# Designing a minibinder for a Methanobacterium GYD family protein

Target, a GYD family protein from Methanobacterium: MQKYVLLGNWTDKARETFLEIPERVKLTKKIIGELKGSIEFFFTMGEYDFVAIIDMPDEESMVKYLFKAYEARYITIKTLRAWTDAEFAEMVSEI

Starting binder: GEITLEEFEEAIREGEDEEFEEAASEFLEILKEIGITAQDLVDLFNKNPELFEEFIEVLRKAAQ

Predicted starting complex, target first:
Amino acid sequence: MQKYVLLGNWTDKARETFLEIPERVKLTKKIIGELKGSIEFFFTMGEYDFVAIIDMPDEESMVKYLFKAYEARYITIKTLRAWTDAEFAEMVSEI
Amino acid sequence: GEITLEEFEEAIREGEDEEFEEAASEFLEILKEIGITAQDLVDLFNKNPELFEEFIEVLRKAAQ
């Protein structure tokens, strides 16, 4: 599984139908589940409107998700490839 | 047949219009942030031509 962190904001398009955002999150969870991934989603206050933690089985699955997210134009994101502290410690120990 | 990275990038630059090129550039930047290069994407498209068709359709919608 590959882990990603999304730092995101709602676009003007998403804000025009703000009350529909919870349903869009449910749809996103379904899409990611169909790709054999998982997502933990947080609405946030501050610079970003939401943070999501995504696990995907491979790069192709992540690319497919990003296609869907980009096509919809509801969000802008900064995407981070992430590793757990344990994974990072293991990578460093093998240098 | 198969495409090269250079052919892919040229097709983006000389594609349908400036809006299409801008959409492609934006999407490629998102992928680059997570270490997915344009070459990686070309490799995926050569292995899965239907994914390439989906990519083009996504960019056309984004360019509208």

All structures and outcomes here are computed rather than measured, with each effect drawn from a comparison of predicted interfaces.

## The binder's helices and tail

Could the binder replacements L41K and L51D weaken the interaction with the target?

Result: Yes, they are predicted to weaken it. Binder Leu41 in helix 3 grazes target Val63, and Leu51 in helix 4 rests against target Lys64 and Phe67. With both charged, no reliable binding pose emerges, perhaps because nonpolar contact is lost. The template, meaning the best design so far, remains the starting binder.

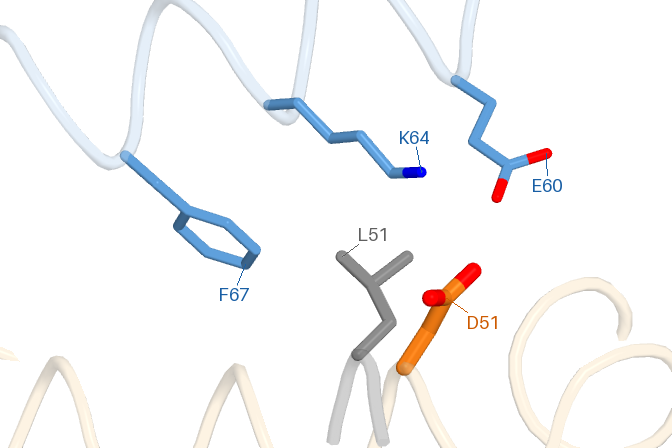
L51D near target Glu60, Lys64 and Phe67, with the old side chain gray, the new one orange and target residues blue. Here and below, any dashes link polar atoms that lie close in one sampled model; a bond that most other predictions lack is treated as absent in the text.

Would E33K with V58E strengthen how the binder grips the target?

Result: No, the predicted grip weakens, and the template stays. Binder Glu33 in helix 2 hydrogen-bonds to the backbone of target Thr79, while Val58 in helix 4 lies against target Glu71. The new pose is uncertain, so repulsion between binder Glu58 and target Glu71 is only one possible cause.

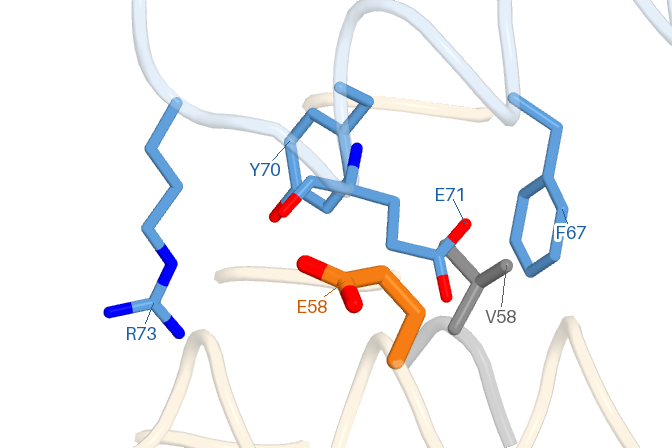
V58E beside target Phe67, Tyr70, Glu71 and Arg73.

Would Q64H make the binder better?

Result: Probably not; predicted binding looks about unchanged, and the replacement is not kept. Gln64, at the binder's tail, only brushes target Arg73, and histidine finds no lasting partner. This position seems to contribute little.

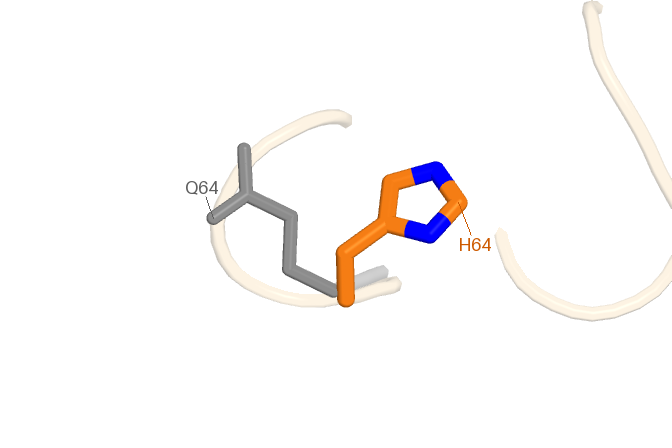
Q64H, with no target residue close enough to be drawn.

How is the thermodynamic favourability of binding affected by I34K with A62V?

Result: It is predicted to go down, so the pair is dropped. Binder Ile34 in helix 2 nestles among target strand residues Tyr4, Thr79, Leu80 and Arg81, while Ala62 in helix 4 touches target Tyr70. The variant cannot be placed reliably. Burying a lysine near target Arg81 may be costly, though this design cannot separate the two replacements.

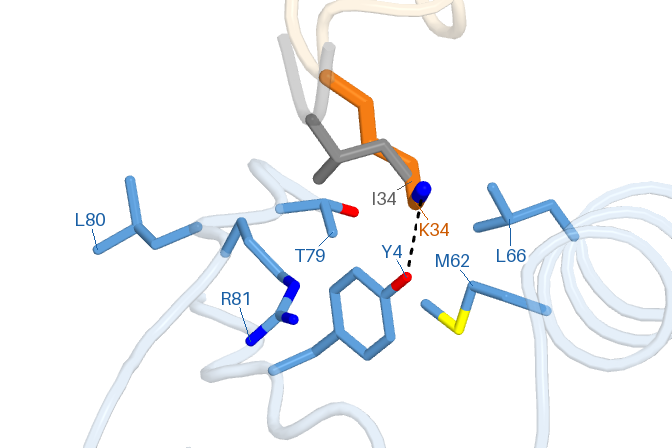
I34K among target Tyr4, Met62, Leu66, Thr79, Leu80 and Arg81.

What is the predicted consequence of L41Y for target engagement?

Result: Weaker engagement is expected, and Leu41 stays. This binder leucine makes only glancing contact with target Val63, and tyrosine leaves the pose unresolved. Together with the earlier lysine design, this suggests a preference for a moderately sized aliphatic side chain.

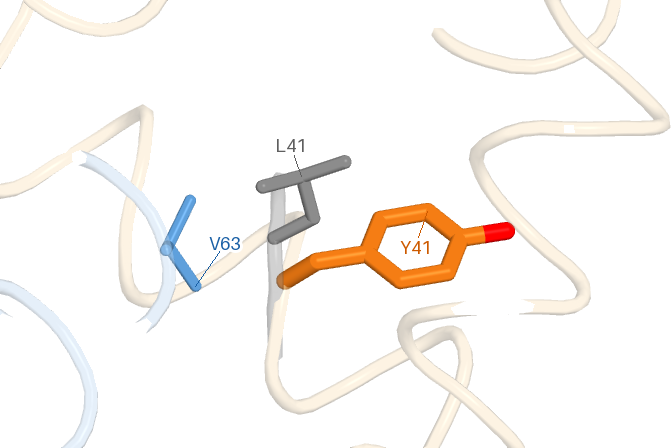
L41Y next to target Val63.

Is the F55N variant a weaker or stronger partner for the target?

Result: Weaker, the prediction suggests, so Phe55 is retained. This ring on binder helix 4 lies against target Phe67. Small, polar asparagine yields no dependable pose, probably because it cannot replace the contact between two aromatic rings.

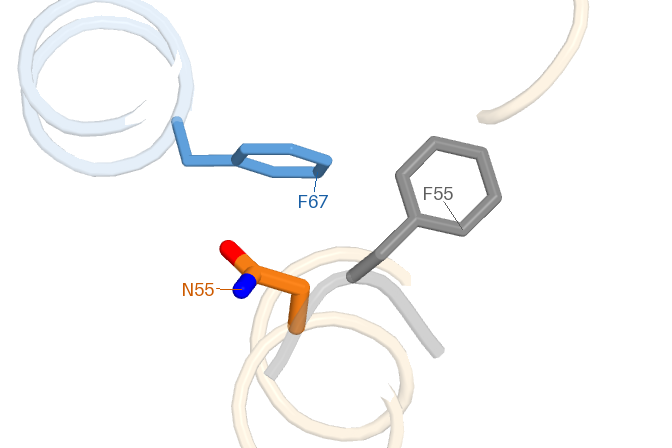
F55N next to target Phe67.

Could L51K with V58K weaken the interaction with the target?

Result: Yes, the modelled interaction weakens, and neither is kept. In the template, Leu51 meets target Lys64 and Phe67, and Val58 meets target Glu71. Binder Lys58 could in principle pair with that glutamate, while Lys51 might repel target Lys64, but the pose is too uncertain to show either.

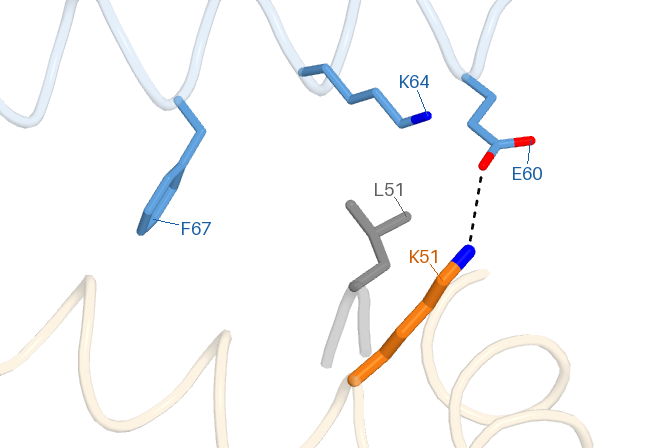
L51K near target Glu60, Lys64 and Phe67.

Would I34K with V58E strengthen the binder's grip?

Result: No, the computed grip is weaker, leaving the template unchanged. Charges replace binder Ile34, on the target's strands, and Val58, against target Glu71, and no trustworthy pose results. Each replacement has already appeared in a poorer pair, which suggests these sites prefer nonpolar residues without isolating either effect.

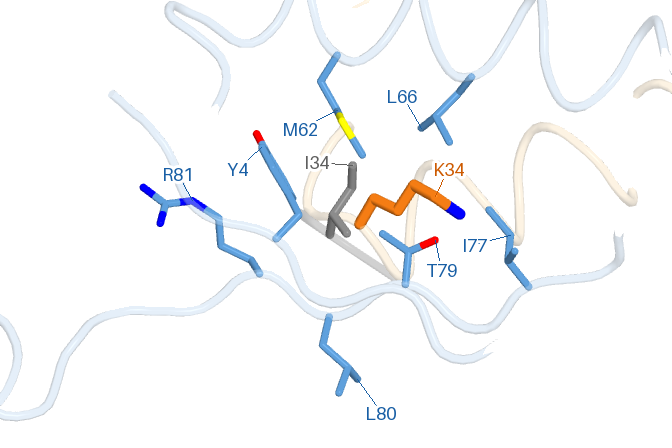
I34K, laid onto the template's pose, among target Tyr4, Met62, Leu66, Ile77, Thr79, Leu80 and Arg81.

## Binder helix 3 against the target's helical face

Would G1S with L44M make the binder better?

Result: Probably, yes; predicted binding improves, and this design becomes the template. Binder Leu44 touches target Glu60, whereas the longer, flexible Met44 also reaches target Glu59 and Val63. Binder Leu51 gains contact with target Glu60 too. Neither glycine nor serine at position 1 has a steady target partner, so methionine is the likelier contributor, although it is not tested alone.

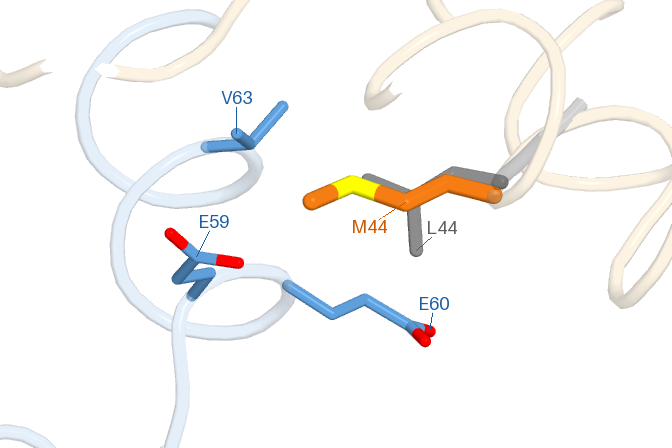
L44M beside target Glu59, Glu60 and Val63.

How does F45Y affect the thermodynamic favourability of binding?

Result: It is predicted to fall sharply, and Phe45 stays. In the template this ring only skims target Phe67, and with tyrosine no convincing pose is found. So light a contact does not explain so large a loss; the added hydroxyl may disturb the binder's own packing.

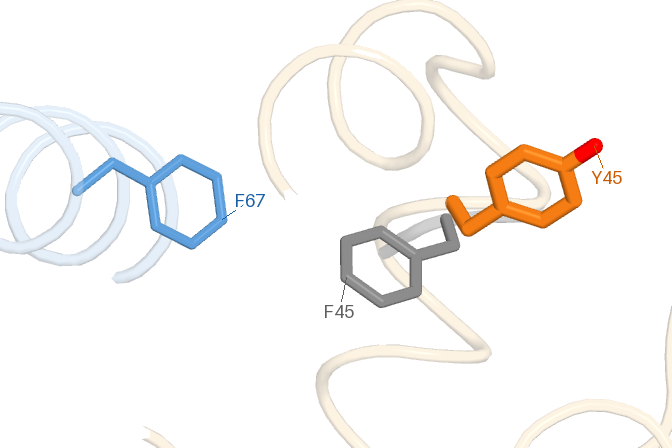
F45Y near target Phe67.

## Around target Tyr70 and Thr79

What does E33D do to predicted target engagement?

Result: Little change is expected, and the template keeps Glu33. The shorter aspartate preserves the charge but trades the hydrogen bond to target Thr79's backbone for a faint touch. That bond therefore seems dispensable.

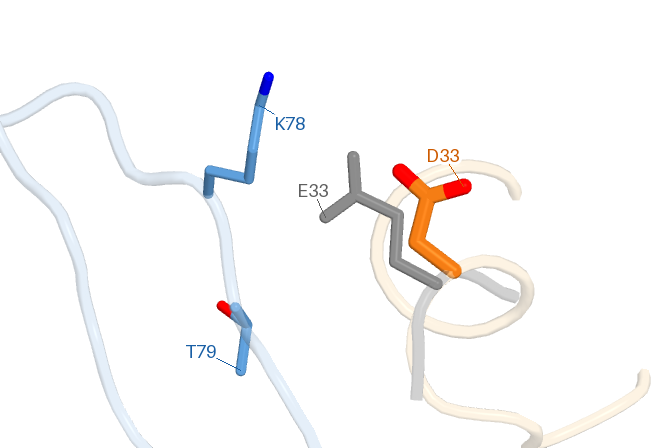
E33D beside target Lys78 and Thr79.

Is the variant with F27Y and A62H a weaker or stronger partner?

Result: Weaker, according to the prediction, so both are dropped. In binder helix 2, Tyr27 keeps phenylalanine's contacts with target Leu66, Phe67 and Tyr70 and adds a hydrogen bond to the backbone of target Val63. Binder His62 still touches target Tyr70 and gains packing and hydrogen bonds with target Arg73, while binder Ile34 loses contact with target Arg81. The contacts do not readily explain the outcome; perhaps the new bonds fail to repay the cost of stripping water from polar groups.

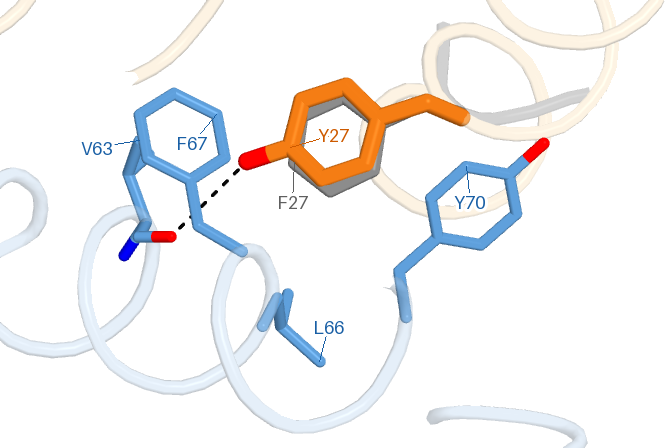
F27Y among target Val63, Leu66, Phe67 and Tyr70.

Could A62V alone weaken the interaction with the target?

Result: Unlikely; it is predicted to strengthen it, and Val62 joins the template. Valine keeps alanine's contact with target Tyr70 and extends to target Arg73. Histidine also reaches both, so valine's compact, nonpolar shape may be what suits the site. This also points to I34K as the likely liability when the two were paired.

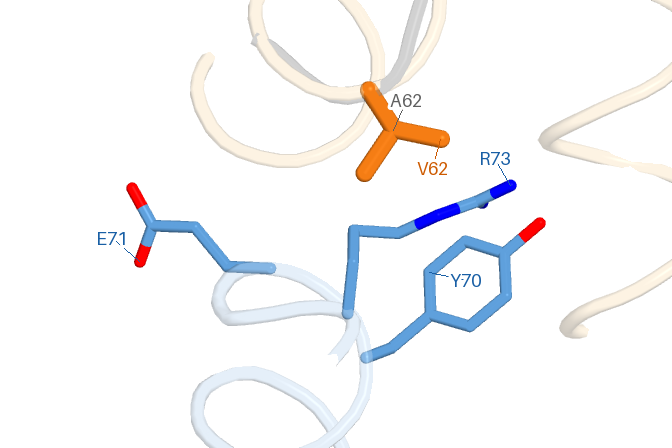
A62V beside target Tyr70, Glu71 and Arg73.

Would I30M strengthen how the binder grips the target?

Result: Yes, modelled binding strengthens, and Met30 is carried forward. In the template, Ile30 on helix 2 sits against target Leu66 and Tyr70. Methionine keeps Tyr70 and exchanges Leu66 for the target's strand residue Ile77, plausibly because its unbranched chain reaches farther.

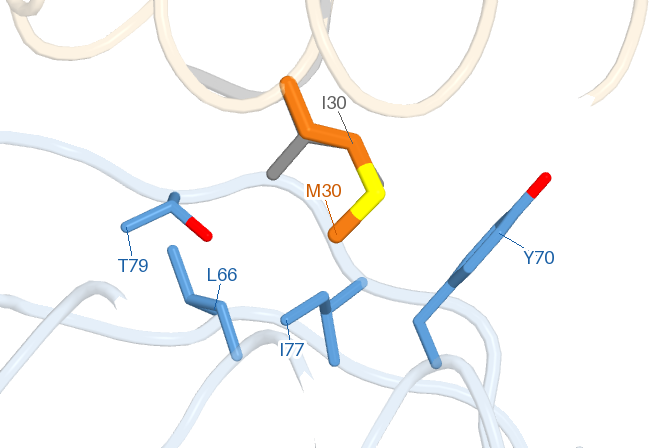
I30M among target Leu66, Tyr70, Ile77 and Thr79.

Would E33I make the binder better?

Result: Probably not; predicted binding looks worse, and Glu33 stays. Isoleucine loses the bond to target Thr79 and finds no stable contact. Binder Glu26 also stops packing against target Tyr70, and binder Met30 leaves target Ile77. Since aspartate gives up the same bond harmlessly, these neighbouring losses are the likelier cause.

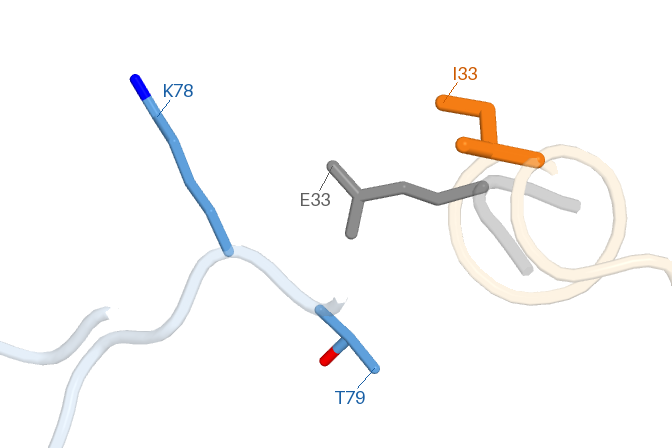
E33I beside target Lys78 and Thr79.

## Across the face from target Glu59 to Tyr70

How is the thermodynamic favourability of binding affected by D40K with L59I?

Result: It is predicted to rise greatly, and both enter the template. Binder Asp40 in helix 3, close to the like-charged target Glu59 in the starting design, has no steady partner before this change; Lys40 lies against that glutamate and forms a salt bridge. In helix 4, binder Ile59 settles against target Tyr70, which Leu59 only grazes. Binder Ile36 and Leu41 gain packing with target Val63, and binder Val58 with target Phe67, while binder Glu33 loses its bond to target Thr79. Complementary charge and closer packing may both help, but their shares cannot be separated.

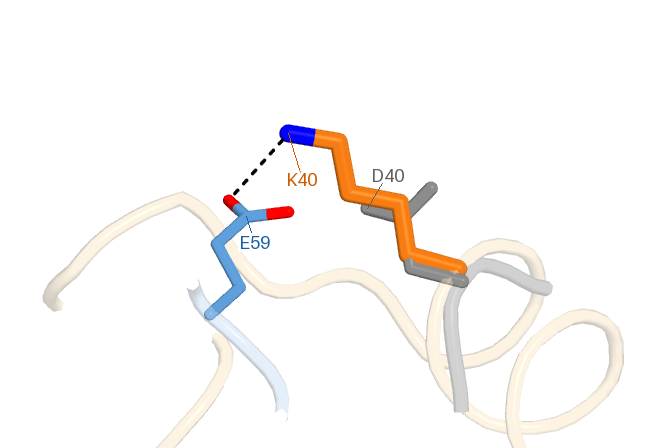
D40K next to target Glu59.

## The whole interface

The best design carries G1S, I30M, D40K, L44M, L59I and A62V. Its interface is modelled with confidence, and it is predicted to bind far better than the starting binder.

Final binder: SEITLEEFEEAIREGEDEEFEEAASEFLEMLKEIGITAQKLVDMFNKNPELFEEFIEVIRKVAQ

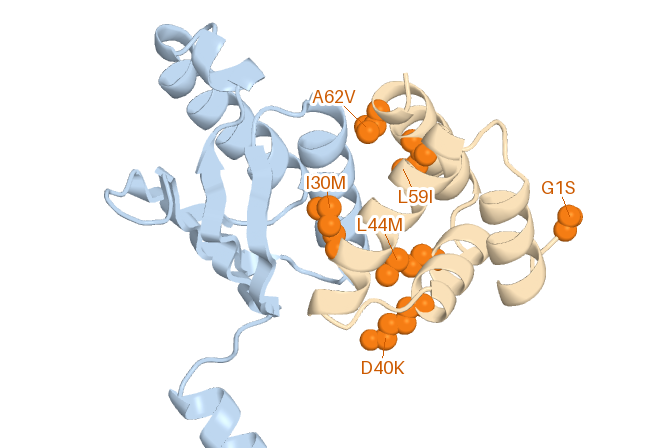
The final complex, with the target pale blue, the binder pale orange and side chains that differ from the start as orange spheres.

The predictions favour a broad nonpolar surface over target Val63, Leu66, Phe67 and Tyr70. The binder supplies it with phenylalanines at 27 and 55 and aliphatic side chains at 31, 36, 41, 51, 58, 59 and 62. Flexible methionines at 30 and 44 extend the coverage, and Ile34 rests on the target's strands.

Around that surface, the favoured design meets the target's acidic residues with complementary partners: binder Lys40, Asn48 and Lys61 pair with target Glu59, Glu60 and Glu71, respectively. Binder Glu26 and the backbone of Ala23 hydrogen-bond to target Tyr70. Binder position 33 accepts either acidic residue but fares worse with isoleucine.

The predictions disfavour tyrosine at binder position 41 and especially 45, and asparagine at 55. Charges at 34, 41, 51 and 58 also look best avoided, although that evidence comes entirely from paired replacements. Within the nonpolar patch, a close fit appears to be worth more than extra hydrogen bonds.